Designing an antibody Fv against a Thermoanaerobaculum SCP2 domain

A protein surface that mixes greasy side chains, exposed backbone and charge poses an awkward chemical problem. A binder has to cover the nonpolar parts while supplying partners for the polar groups it takes away from water. The site here, on an SCP2 domain-containing protein from Thermoanaerobaculum, was such a surface.

Target sequence: MELAKLFSQEGGEALRAAINAQERWQKEAAGWTAALGLVVEQSAGSQALLVKLENGTCQEVRPVAEAELEHADFVLRGSESLWRGILSGQVDPVGAVFMGKLKVARGNVMALSARTGAARLLLETAKGVLEGLA

Starting Fv: VH: EVQLVESGGGLVQPGGSLRLSCAASGFTLSSYNISWVRQAPGKGLEWVASINAPSGYTDYADSVKGRFTISADTSKNTAYLQMNSLRAEDTAVYYCARDKEDDFPFALWGQGTLVTVSS VL: DIQMTQSPSSLSASVGDRVTITCRASQDIGDDLAWYQQKPGKAPKLLIYSTDNLESGVPSRFSGSGSGTDFTLTISSLQPEDFATYYCQQYSGNIYTFGQGTKVEIK

Backbone model:
Amino acid sequence: MELAKLFSQEGGEALRAAINAQERWQKEAAGWTAALGLVVEQSAGSQALLVKLENGTCQEVRPVAEAELEHADFVLRGSESLWRGILSGQVDPVGAVFMGKLKVARGNVMALSARTGAARLLLETAKGVLEGLA
Amino acid sequence: EVQLVESGGGLVQPGGSLRLSCAASGFTLSSYNISWVRQAPGKGLEWVASINAPSGYTDYADSVKGRFTISADTSKNTAYLQMNSLRAEDTAVYYCARDKEDDFPFALWGQGTLVTVSS
Amino acid sequence: DIQMTQSPSSLSASVGDRVTITCRASQDIGDDLAWYQQKPGKAPKLLIYSTDNLESGVPSRFSGSGSGTDFTLTISSLQPEDFATYYCQQYSGNIYTFGQGTKVEIK
């Protein structure tokens, strides 16, 4: 599983389109306006994906430098192996946050927990996108 | 002194129950994940369960899921393992362990407490 | 579950020998691999974390290497106090697994 395929312009656009096509997304993300950062730690830096939501619609998903996440509402940071486990479905991301393995590097954990259903669906959809790009 | 001390081990019949305690001193449980790891006589190490005390989040090995419950009482700075429906294969020394301060391998271990499940 | 397979199960060695123990994961665990030493009647002791980081107080003759699925613990010059059982452990996700152990015995 190559995370670089998801953390690309093509992967980001595929995720944006796929999440907006999910019927469950309409309910889970209703009214949510937020900028989210997904950060993969690597030995020589990081990879990051910006996800912009406006009133429940995913407007943009694109790779960014980590510095571009300075103004994101939430940033989730974890190791490459942790993200591989999450995106393969072997690691529960909610459990990873609570065990301290997936860091909420930016944003309030309580505020993010109000959107657990949307966050989980986003990651489930990202799994499907990544599998389709392989 | 930073330490973990297990207690509550003993002899129990199959189908019985036992509660283990893991008392922490020199640090607060609220800052760490606490795990139970067991070792059957002459065998290797097997992770059993973990808890993040602040959140109450728990995870279990498949071999004990549904039978064992890990918990923590932060007011007593103590973690617990409630073991129900015990089987002979649960016979082991049970260690409690704490993760490393900014990483997740087990940096601090107690001395262990022996649980023997036998007719 | 991620399976961890150690090789060999046991070995005999002399003081001064270079000892190598391997550990294989059934899937990619990145660098989330630890090594433990256990002496009879004692709790395990963390030696190495994140594949190659030496825990404080552990002698420099111990080293770790590898990535992904294949990992190695090396003892460059075996000392009398190093006769013990060694375990690898993955901590890549929310559950953990240990290798079956490698017993290092005096020849």

Residues are numbered sequentially along each chain, with the antibody's marked VH or VL. All structures were computed, as was every verdict on whether a substitution helped, hurt or left binding alone.

In the starting model, VH CDR-H1 and CDR-H2 gathered around target F98 and M99. CDR-H3 and CDR-L3 met at target K101, and CDR-L1 reached target S81 and Q90. This Fv was the first working design, the running best on which each substitution was made and against which it was judged.

1. VH F104D replaced a CDR-H3 phenylalanine that lay against target G100 and K101. The predicted effect was negative. The aspartate made no steady contact, the pose shifted, and VL N94 lost its hydrogen bond to the target D92 backbone. An acid beside a lysine may look attractive, but the ring's cover of the glycine and lysine was probably worth more.

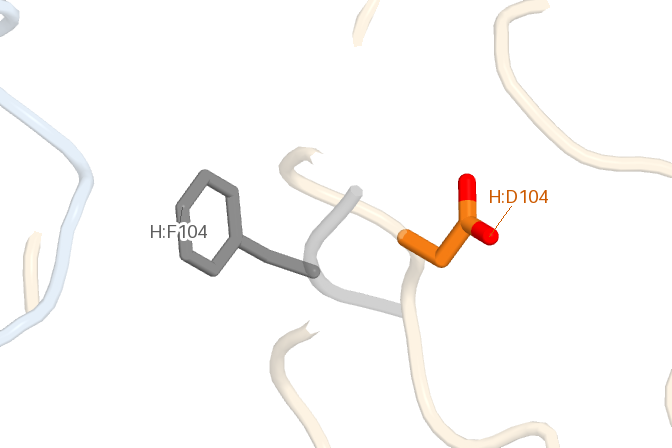
VH F104D with the old binder overlaid on the new pose, the old side chain gray and the new one orange; target residues, blue in the close-ups, are too distant to appear here. The close-ups each come from a single predicted structure, whose polar contacts are dashed; the text goes by what most predictions agree on, which may be fewer bonds.

2. VL I29V shortened a CDR-L1 residue that only grazed target S81. Predicted binding was unchanged. Valine grazed the same serine, suggesting that the missing methyl group had done little at the interface, and the isoleucine stayed.

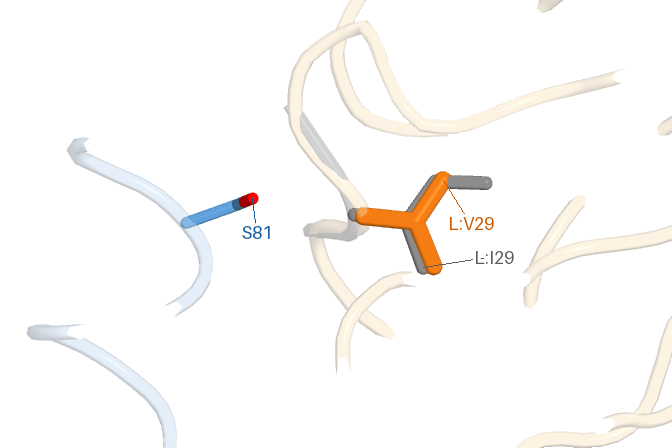
VL I29V beside target S81.

3. VH Y57W enlarged a CDR-H2 aromatic that rested on target G95, F98 and M99. This was predicted to be beneficial and became the working design. Tryptophan kept those contacts and extended to target D92 and V94. Meanwhile, VL N94 moved its hydrogen bond from the backbone of target D92 to that of G95 and settled against M99. The broader ring probably covered more of this largely nonpolar helix, where glycine leaves room for a flat group to come close.

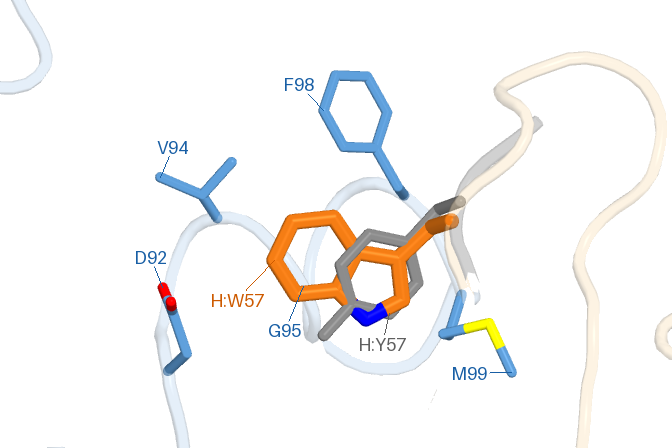
VH Y57W with target D92, V94, G95, F98 and M99.

4. VL G30N added a side chain to a CDR-L1 glycine that had only glancing contact with target S81. The design ranked worse and was dropped. Asparagine brushed target E41, S79, E80 and S81 without gaining a firm partner. The contacts gave no clear cause, though the loop may have needed glycine's backbone freedom.

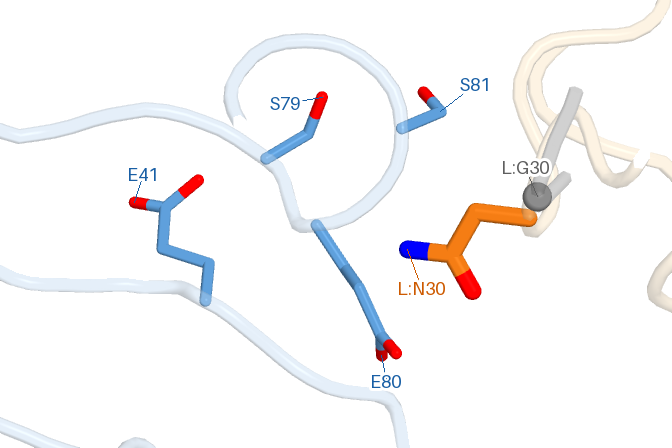
VL G30N with target E41, S79, E80 and S81.

5. VL G93Q replaced a CDR-L3 glycine whose backbone hydrogen-bonded to target K101. Predicted affinity rose, and the substitution joined VH W57 in the working design. Glutamine hydrogen-bonded to target Q90 and lay against V91. The backbone bond to K101 disappeared, as did the bonds from VL Q27 to target Q90 and from VL D32 to target S81. Placing a side chain against target surface that glycine could not cover apparently outweighed those losses.

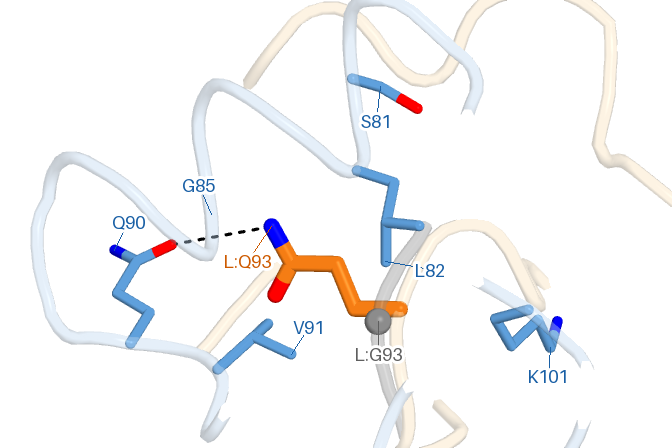
VL G93Q with target S81, L82, G85, Q90, V91 and K101.

6. VH S55W put a bulky ring in place of a CDR-H2 serine that touched target F98. Predicted binding was reduced, so serine was retained. The tryptophan still met F98 and also reached target V109 and M110. More nonpolar contact did not translate into a better ranking, perhaps because so large a residue sat uneasily in this loop.

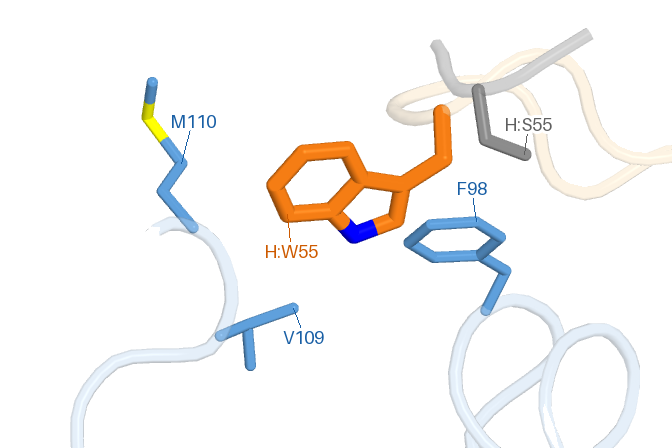
VH S55W with target F98, V109 and M110.

7. VL D28W exchanged a CDR-L1 aspartate that skimmed target S81. The substitution was predicted to be neutral and was not kept. The ring lay across target E80, S81 and R84, and the bonds from VL Q27 to target Q90 and VL D32 to target S81 returned. Covering this polar, charged patch may have cost about as much in lost hydration as the contacts repaid.

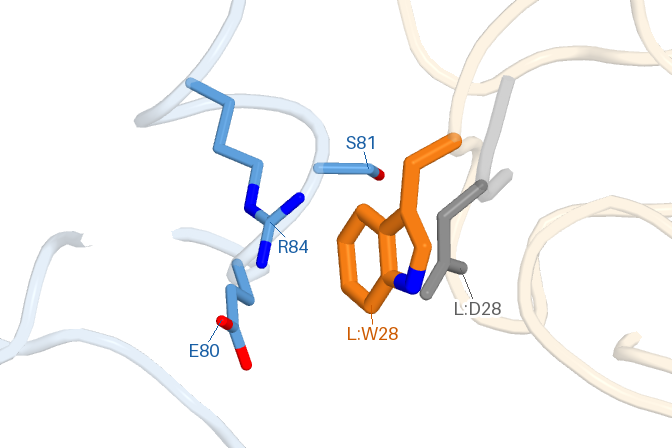
VL D28W with target E80, S81 and R84.

8. VL D32N removed the charge from a CDR-L1 residue that, in the working design, was just within reach of target S79. Predicted affinity fell sharply. The pose shifted, leaving the asparagine loosely near target G85, Q90 and V91. VH N52 lost its hold on target F98, and VH W57 left target D92. New interactions, including a salt bridge from VH D99 to target K101, did not compensate. The aspartate's charge may have helped orient the Fv, a role its sparse contacts would not have revealed.

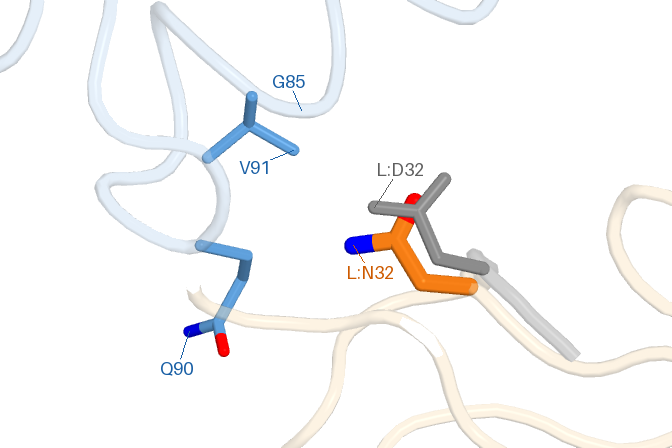
VL D32N with target G85, Q90 and V91, the old binder overlaid on the new pose.

9. VL Q93Y replaced the glutamine that bonded to target Q90 and touched V91. The design ranked about the same, and glutamine stayed. Tyrosine lay against target G85, Q90 and V91, and its backbone regained the bond to K101. These contacts seemed a fair exchange for the glutamine's hydrogen bond.

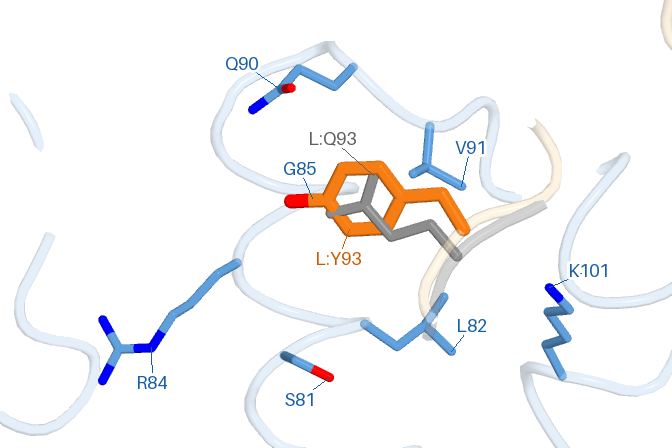
VL Q93Y with target S81, L82, R84, G85, Q90, V91 and K101.

10. VH S50K introduced a long, charged side chain at a CDR-H2 serine on the fringe of target M99. This was predicted to be strongly deleterious. No reliable pose emerged, so the lysine's contacts could not be read. Crowding, or burial of a charge beside the methionine, would be a plausible cause.

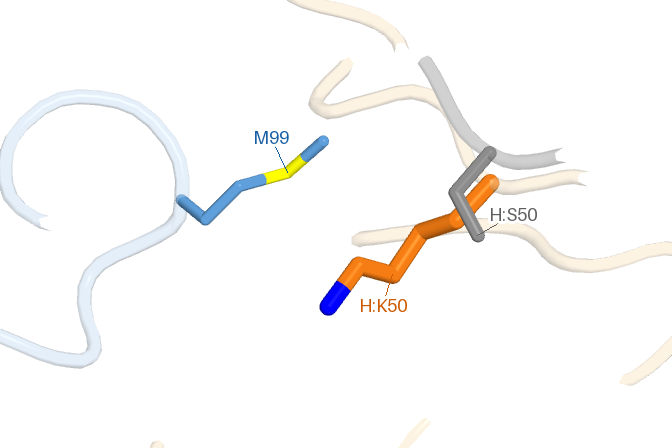
VH S50K and target M99.

11. VH N33L swapped out a CDR-H1 asparagine that both touched target M99 and hydrogen-bonded to its backbone. The design ranked far worse. Leucine, similar in size, kept the contact but could not form the bond. VH N52 also lost its bond to the target F98 backbone, although VH S55 gained one, and VH W57 lost contact with target D92. The exposed backbone here probably needed a polar partner, however greasy the side chains around it.

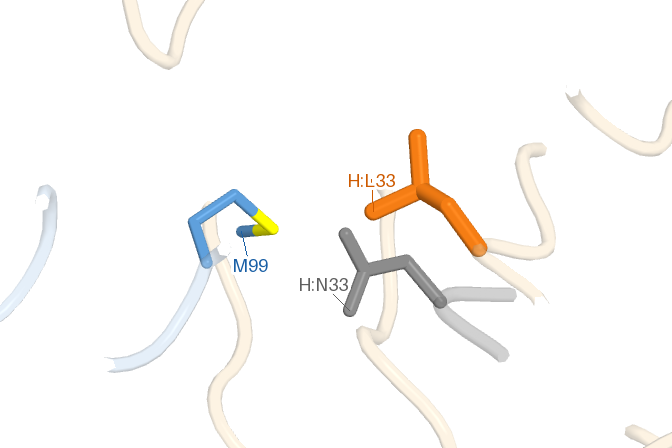
VH N33L with target M99.

12. VL Q93V put a short, branched residue in place of the glutamine contacting target Q90 and V91. Predicted binding held level, and the working design stood. Valine sat against target S81 and L82 instead. VL I2 reached target S81 and VL D28 bonded to target S43, while VH W57 lost target V94. With glutamine, tyrosine and valine ranking alike, the gain over glycine probably came from having a side chain there more than from any particular chemistry.

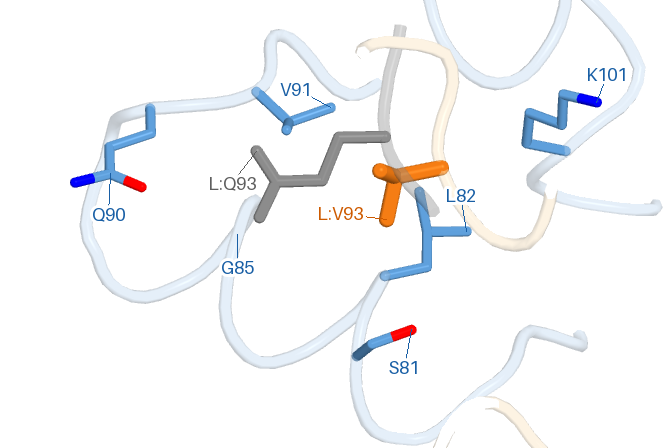
VL Q93V with target S81, L82, G85, Q90, V91 and K101.

13. VL S92T added a methyl group to a CDR-L3 serine that lightly touched target S81 and L82. The predicted effect was negligible, and it was not adopted. Threonine pressed against S81 and hydrogen-bonded to it, but VH W57 slipped off target V94. The gain and loss may have cancelled.

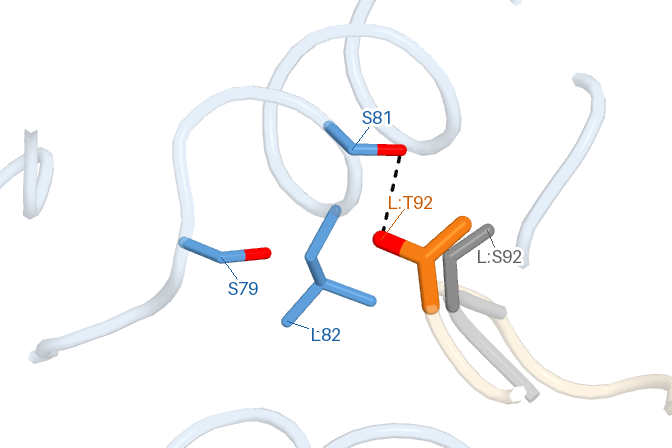
VL S92T with target S79, S81 and L82.

14. VL S92L gave the same serine, at the edge of target S81 and L82, a longer nonpolar replacement. Predicted binding improved, and the substitution was kept. Leucine took over the contact with target V91 from VL Q93, which now bonded to the target Q90 backbone. VH S55 gained a bond to the target F98 backbone and VL D32 regained its bond to target S81, while VH W57 let go of target D92. Leucine probably succeeded by reaching a hydrophobic partner that serine and threonine did not.

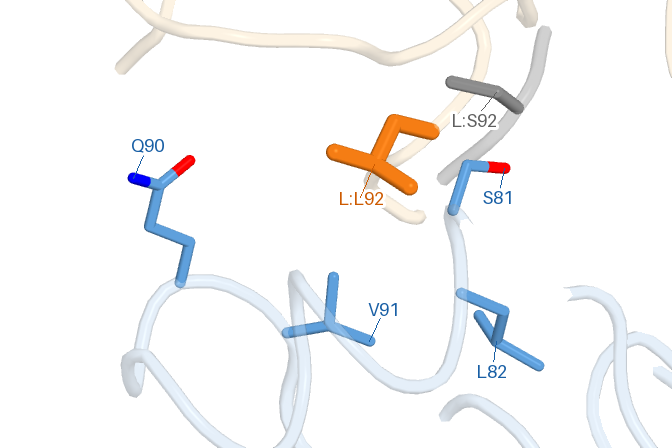
VL S92L with target S81, L82, Q90 and V91.

That last design was the best overall, carrying VH Y57W and VL S92L/G93Q. It ranked far above the starting Fv in predicted binding, although its modelled interface was only moderately confident.

Final Fv: VH: EVQLVESGGGLVQPGGSLRLSCAASGFTLSSYNISWVRQAPGKGLEWVASINAPSGWTDYADSVKGRFTISADTSKNTAYLQMNSLRAEDTAVYYCARDKEDDFPFALWGQGTLVTVSS VL: DIQMTQSPSSLSASVGDRVTITCRASQDIGDDLAWYQQKPGKAPKLLIYSTDNLESGVPSRFSGSGSGTDFTLTISSLQPEDFATYYCQQYLQNIYTFGQGTKVEIK

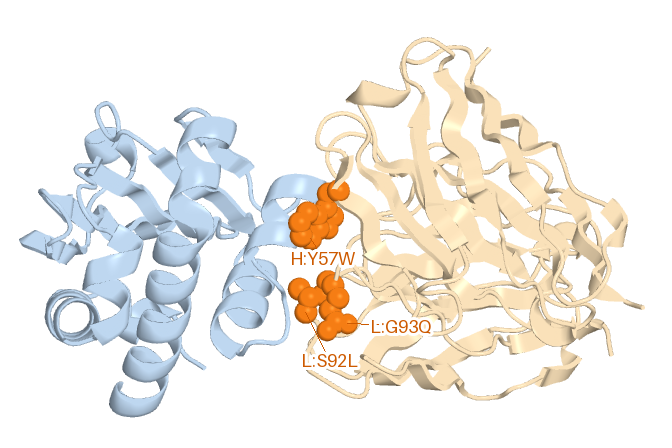
The final complex, with the target pale blue, the binder pale orange and the side chains that differ from the start as orange spheres.

The predictions favored a binder that covered the target's nonpolar surface while satisfying the backbone beside it. The helix bearing target V94, G95, F98 and M99 suited a broad aromatic at VH 57, with small polar residues at VH N33, N52 and S55 bonding to the backbone of F98 and M99. Target G100 and K101 were best served by the ring of VH F104, with VL Y91 and Y96 supplying hydrogen bonds to the lysine. Near target Q90 and V91, the models preferred leucine at VL 92 and a side chain at VL 93, where glutamine, tyrosine and valine did equally well.

The changes to avoid, on the same predictions, were removing the charge of VL D32, trading the amide of VH N33 for leucine, and placing lysine at VH 50 or aspartate at VH 104. Tryptophan at VH 55 and asparagine at VL 30 were also disfavored, and extra contact with the polar patch around target S81 brought no predicted gain on its own.